The target is a bacterial protein containing an Immunity MXAN-0049 domain. Its binding site consists largely of loops, with some strand and helix, and mixes hydrophobic patches with charged side chains.

Target sequence: MYYSLDYKLDYDALGFQMVALGPTPAPEVAWTMGIRYPKPLAEPIECHLDPRSGPVMPDWIAGLTLFSQRFVDVLKSAGVRNMDIYDAVVIDRERDKRYTNYKAVNIIGRVSCADLERSEYVPDYEAPLMEFEKLVIDEGRTMGVPLFRLAESVGFILVSEQVKQAIEAAGLMGVRVVSLEDPSAY

Starting minibinder, 70 residues: MIYLRDDGTVVIEGKVYEPEEIERTREPDRTIFTITLEDRVLVAYVPNANADRFLILLQLDGVELRRREN

Computed backbone of the complex, before any changes:
Amino acid sequence: MYYSLDYKLDYDALGFQMVALGPTPAPEVAWTMGIRYPKPLAEPIECHLDPRSGPVMPDWIAGLTLFSQRFVDVLKSAGVRNMDIYDAVVIDRERDKRYTNYKAVNIIGRVSCADLERSEYVPDYEAPLMEFEKLVIDEGRTMGVPLFRLAESVGFILVSEQVKQAIEAAGLMGVRVVSLEDPSAY
Amino acid sequence: MIYLRDDGTVVIEGKVYEPEEIERTREPDRTIFTITLEDRVLVAYVPNANADRFLILLQLDGVELRRREN
């Protein structure tokens, strides 16, 4: 069984935290497309917090898919192997702080496993940017991959039951794992 | 998921919102969308290659929520 993995927008608890991408030589190549970044990056990648960010640092900050080291470790321990991981520094100019416990993570590859006959989606959109209103997975096509981007809609990151359990056991902040039966997954 | 539909609606975690305003600012390597909702402002950074698609996944480069000042 597979679940939706996403960052959690919690304005009241966290304040929204946004980081600008560091030096990216190819603006048309987004980290969310499942494609290896084509050029070496200078590390650490310098990421800047929005000055309105709250003082509580989550385990997932939007932009470059910034994961805390703890989140990376949880995923690796649960068997995730398809992450290109870059050192990052998150710079909070308002508080004069620098955080070195984050990684910029590129989740590599796409798995085509949407059961389009059982799924509900907007017909005017096509892979890799389909808009699902209800996603049904053909688990036979997942090949047991524990974490992947959905080829039909790359904004969907799907995780196995084992990865879900590891995430929940770690008590991560700013991370949500949601049943595909839950409307909030969409 | 957070995305902008081509009809101008914004979807946040399965809920549909009608923005009061959508502004686009083109930079050399990205387009910045500033989307004003009733109670908040979304600021999203989208690669230029994706900024003109029928569906814009605002999660591609990240989304910022700003509380709207009263």

All structures here are computed models, and the binding outcomes are predictions drawn from them, not measurements.

## Design 1

Q: Is the M1Q, L65I variant a weaker or stronger partner for the target?

A: Much weaker, by prediction. In the starting binder, Met1 rests against target Gly155 and Phe156, and strand residue Leu65 against target Leu9. A polar glutamine and a differently branched isoleucine may fit these surfaces poorly, but the variant cannot be placed reliably.

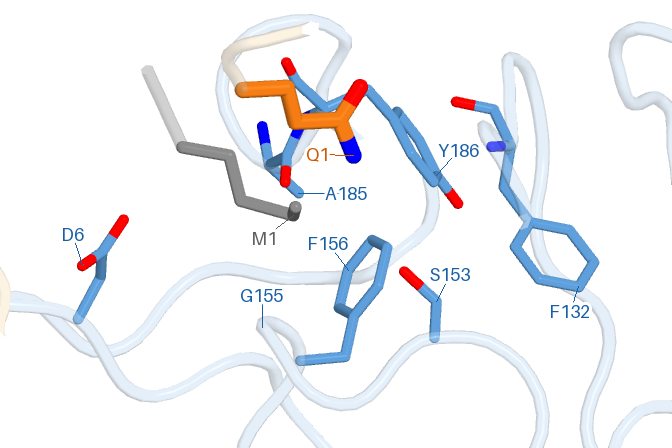
M1Q overlaid on the earlier pose near target Asp6 and Phe156, with the old side chain gray, the new one orange and target residues blue. Throughout, dashed lines are the polar contacts of just the one model drawn; some don't hold up in repeat predictions, and the text doesn't count them.

## Design 2

Q: What's the verdict on F54P with E64Q?

A: Favourable: predicted binding improves, and this becomes the current lead. Binder Pro54 keeps the loop's contact with target Tyr125. Binder Gln64 gives up a salt bridge to target Arg52 but removes a negative charge beside target Asp50. That may be a useful trade, though neither edit is tested alone.

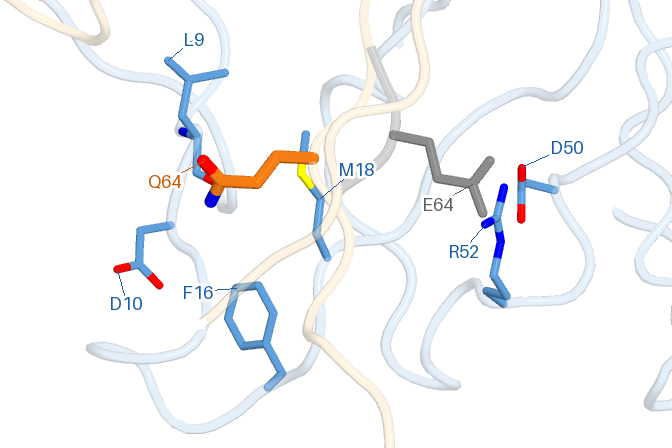
E64Q near target Met18, Asp50 and Arg52.

## Design 3

Q: Is L60R with V63E affinity-enhancing, affinity-reducing or neutral?

A: Strongly affinity-reducing, as modelled. Binder Leu60 lies against target Thr32 and Val154, while binder Val63 grazes target Tyr7. Charges may be unwelcome beside these uncharged residues, although no dependable bound structure emerges to show it.

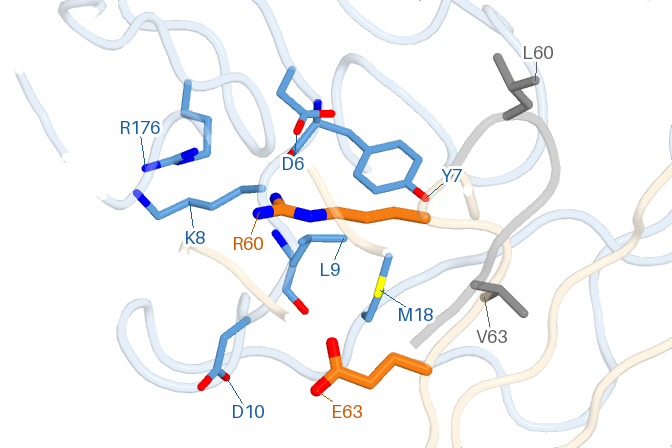
L60R and V63E overlaid on the earlier pose, with target Asp6, Tyr7 and Leu9.

## Design 4

Q: Do Q59G and D61L make the binder stick better?

A: Yes, computed binding improves, and both edits join the current lead. Binder Gln59 hydrogen-bonds to target Asp6, whereas glycine bonds through its backbone to target Tyr7. Binder Asp61 hardly reaches the target, but leucine meets target Thr32 and forms a backbone hydrogen bond with Gly63. Together, the edits may let this loop and strand settle closer.

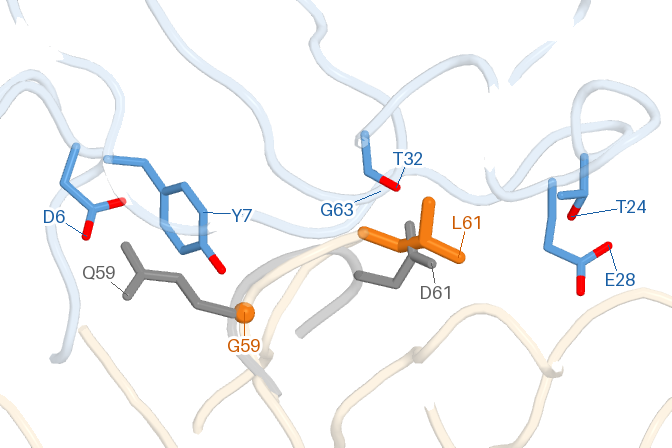
D61L and Q59G with target Tyr7, Thr32 and Gly63.

## Design 5

Q: True or false: M1R with L57F would outperform the current lead.

A: False, it is expected to underperform. Binder Arg1 adds hydrogen bonds but loses methionine's packing against target Gly155 and Tyr186. Binder Phe57 stays on target Leu129 while exchanging Val154 for Gly155. The new bonds may not repay the altered nonpolar fit.

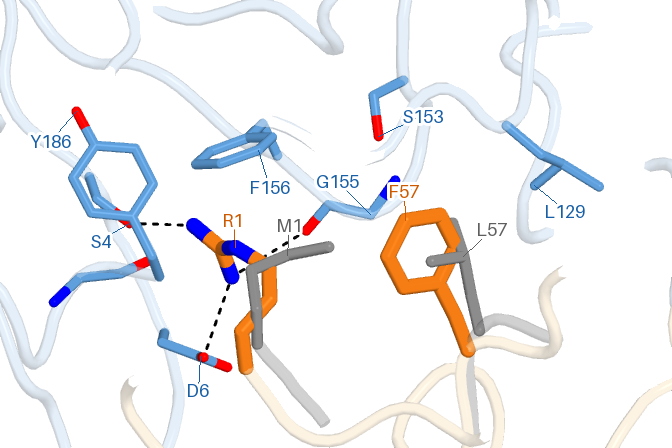
M1R and L57F with target Leu129, Gly155 and Phe156.

## Design 6

Q: Does M1K with Q64L make a weaker or stronger partner?

A: Far weaker, the prediction suggests. Binder Lys1 gains a salt bridge to target Asp6, but binder Leu64 cannot keep glutamine's hydrogen bond to target Asp50 and moves to Leu9. The whole binder shifts, losing polar links to target Tyr125, Glu131 and Arg176, which may outweigh the gain.

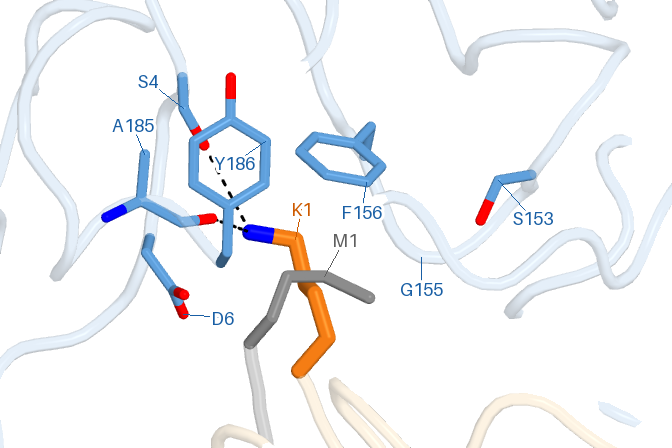
M1K near target Asp6, Phe156 and Tyr186.

## Design 7

Q: What's the verdict on R5H with N48K?

A: Very unfavourable, with much weaker predicted binding and no trustworthy placement. In the current lead, strand residue Arg5 forms a salt bridge with target Glu131, while binder Asn48 only brushes target Glu28. Histidine, shorter and mostly uncharged, probably cannot sustain that bridge.

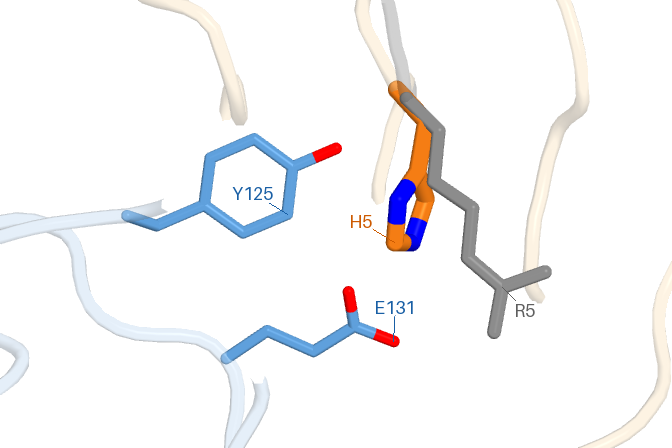
R5H overlaid on the earlier pose beside target Tyr125 and Glu131.

## Design 8

Q: Classify P47K with L55I as affinity-enhancing, affinity-reducing or neutral.

A: Sharply affinity-reducing in the model. Binder Pro47 sits against target helix residues Glu28 and Val29, whereas lysine finds no lasting partner. Binder Leu55 lies across target Tyr125 and Glu131, but isoleucine makes only glancing contact, and the binder shifts. Shape may matter here as well as hydrophobicity.

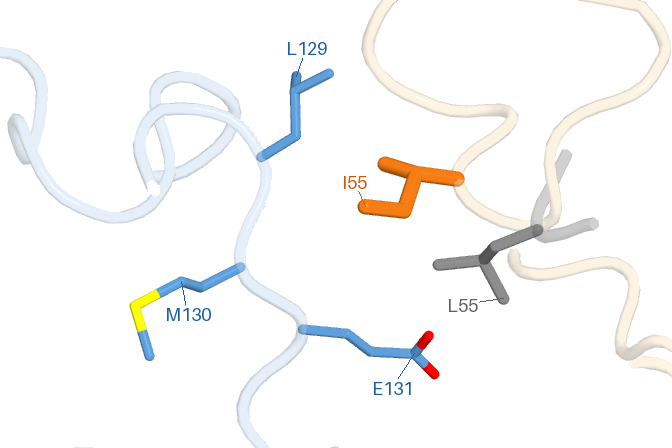
L55I near target Leu129 and Glu131, with the old binder overlaid on the new pose.

## Design 9

Q: Would R53M and L61R help the binder stick?

A: No, they make predicted binding worse. Binder Met53 touches target Leu129 just as arginine does. Binder Arg61 reaches the backbone of target Gly22 but surrenders the Thr32 packing and the Gly63 hydrogen bond, making it the likelier cause.

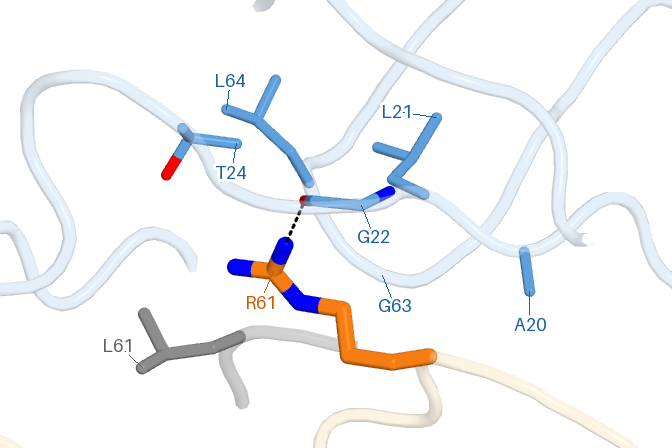
L61R near target Gly22 and Gly63, with the old binder overlaid on the new pose.

## Design 10

Q: True or false: E13I with L55R would bind better than the current lead.

A: False, it is predicted to fall far short. Binder Arg55 gains a salt bridge to target Glu131, but binder Ile13 loses glutamate's bridge to target Arg176. Since binder Arg5 already pairs with target Glu131, the new bridge may offer little compensation.

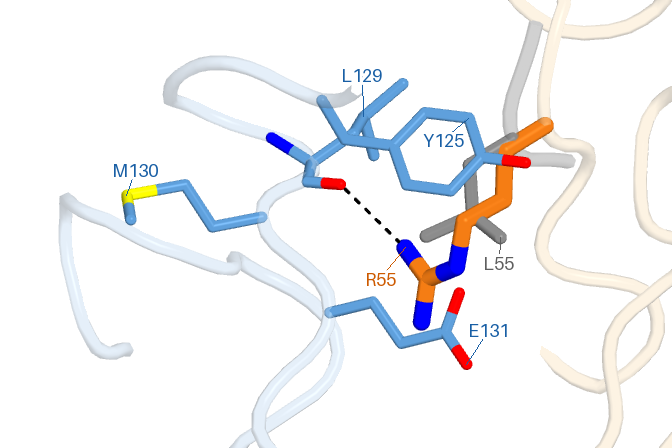
L55R with target Tyr125, Leu129 and Glu131.

## Design 11

Q: Is the I2E, N50L variant a weaker or stronger partner?

A: Stronger, as computed, and it becomes the current lead. Binder Ile2 only skims target Leu9, while glutamate packs there and hydrogen-bonds to target Tyr7, despite the nearby negative charge of target Asp6. In a binder loop, Leu50 turns a faint touch on target Val29 into hydrophobic packing. Either gain may offset the backbone hydrogen bonds lost elsewhere.

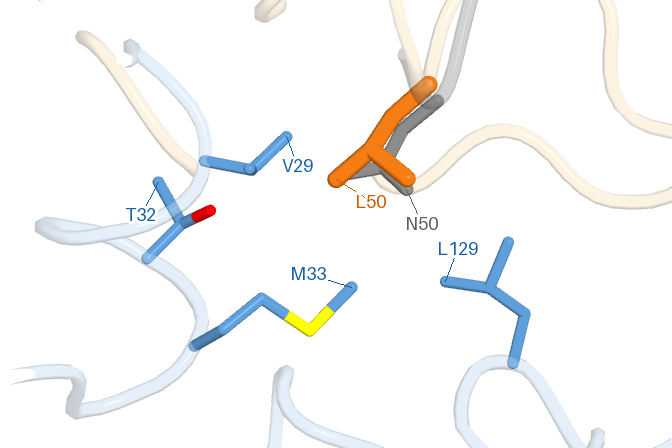
N50L near target Val29, Met33 and Leu129.

## Design 12

Q: What's the verdict on E2F with Q64M?

A: Neutral. Predicted binding is about the same, and the current lead stays. Binder Phe2 loses the hydrogen bond to target Tyr7 but removes the like-charge pairing with Asp6. Binder Met64 loses the hydrogen bond to target Asp50 but packs against it and Arg52. Gains and losses may cancel.

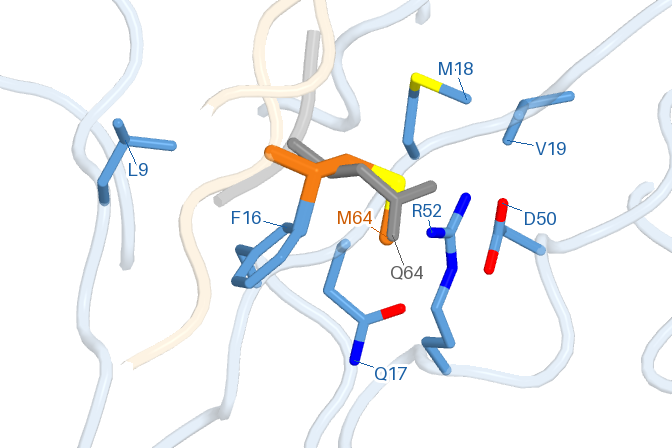
Q64M near target Val19, Asp50 and Arg52.

## Design 13

Q: Does L55N with Q64R count as affinity-enhancing, affinity-reducing or neutral?

A: Affinity-reducing, by prediction. Binder Asn55 adds hydrogen bonds to target Leu129 and Glu131 but offers less nonpolar surface than leucine. Binder Arg64 forms a salt bridge with target Asp50, yet leaves Val19 and brings positive charge near Arg52. Either drawback could explain the decline.

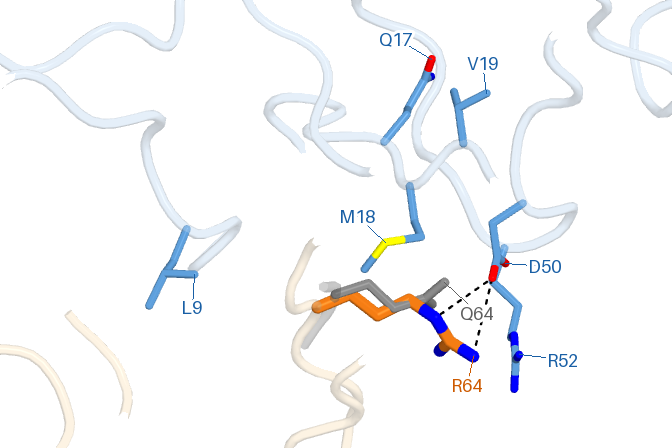
Q64R with target Asp50 and Arg52.

## Design 14

Q: In your view, do L57S and R67K make the binder stick better?

A: No, modelled binding is much worse. Binder Leu57 nestles against target Leu129 and Val154, a patch serine scarcely reaches. Binder Lys67 keeps arginine's charge but loses the salt bridge to target Asp12 and most contact with Tyr11. Both replacements may be too short.

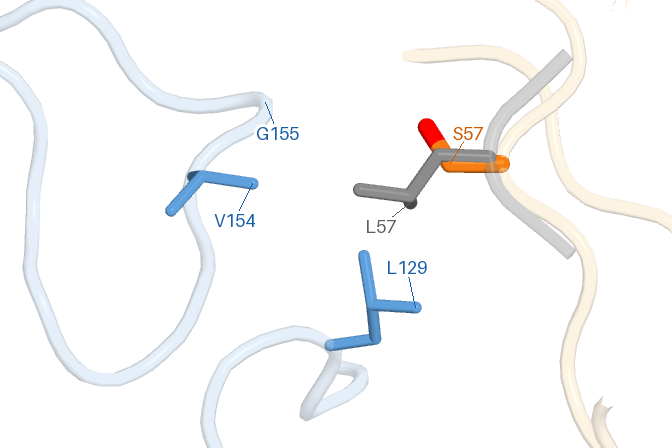
L57S near target Leu129 and Val154.

## Design 15

Q: True or false: L55M with Q64A would outperform the current lead.

A: False, it is expected to underperform badly, and its bound position is uncertain. Alanine cannot reproduce binder Gln64's hydrogen bond to target Asp50, and flexible methionine may fit target Tyr125 less well than binder Leu55 does.

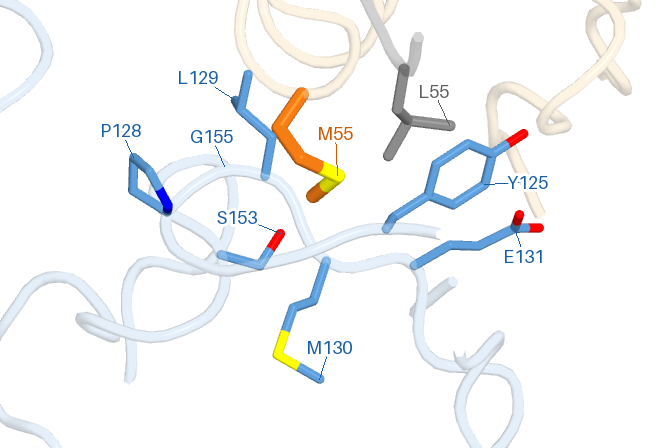
L55M overlaid on the earlier pose near target Tyr125 and Glu131.

## What this target wants

Design 11 ranks best, with predicted binding far better than the start and a confidently modelled interface. It carries I2E, N50L, F54P, Q59G, D61L and E64Q.

Final sequence: MEYLRDDGTVVIEGKVYEPEEIERTREPDRTIFTITLEDRVLVAYVPNALADRPLILLGLLGVQLRRREN

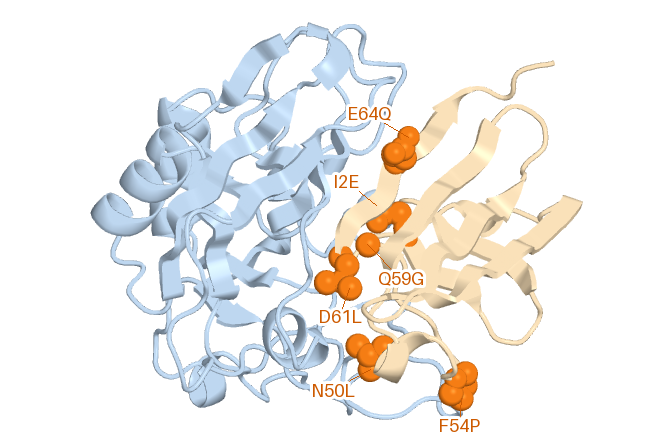
The final complex, with the target pale blue, the binder pale orange and side chains that differ from the start as orange spheres.

Because every design pairs edits, preferences at single positions are inferences. The predictions favour nonpolar binder residues across the site: Met1 on target Phe156, Leu50 on Val29, Leu55 on Tyr125, Leu57 on Leu129 and Val154, and Leu60 and Leu61 on Thr32. Compact Pro47, Pro54 and Gly59 suit the binder's loops.

They also favour salt bridges from binder Arg5, Glu13 and Arg67 to target Glu131, Arg176 and Asp12, respectively. Binder position 2 accepts glutamate or phenylalanine. Binder position 64, beside the opposite charges of target Asp50 and Arg52, fares best with a long, uncharged, flexible side chain such as glutamine or methionine.

The predictions argue against putting charge on the binder's nonpolar contacts, reshaping its Leu55 or shrinking its Leu57, even when the replacement offers a new hydrogen bond or salt bridge.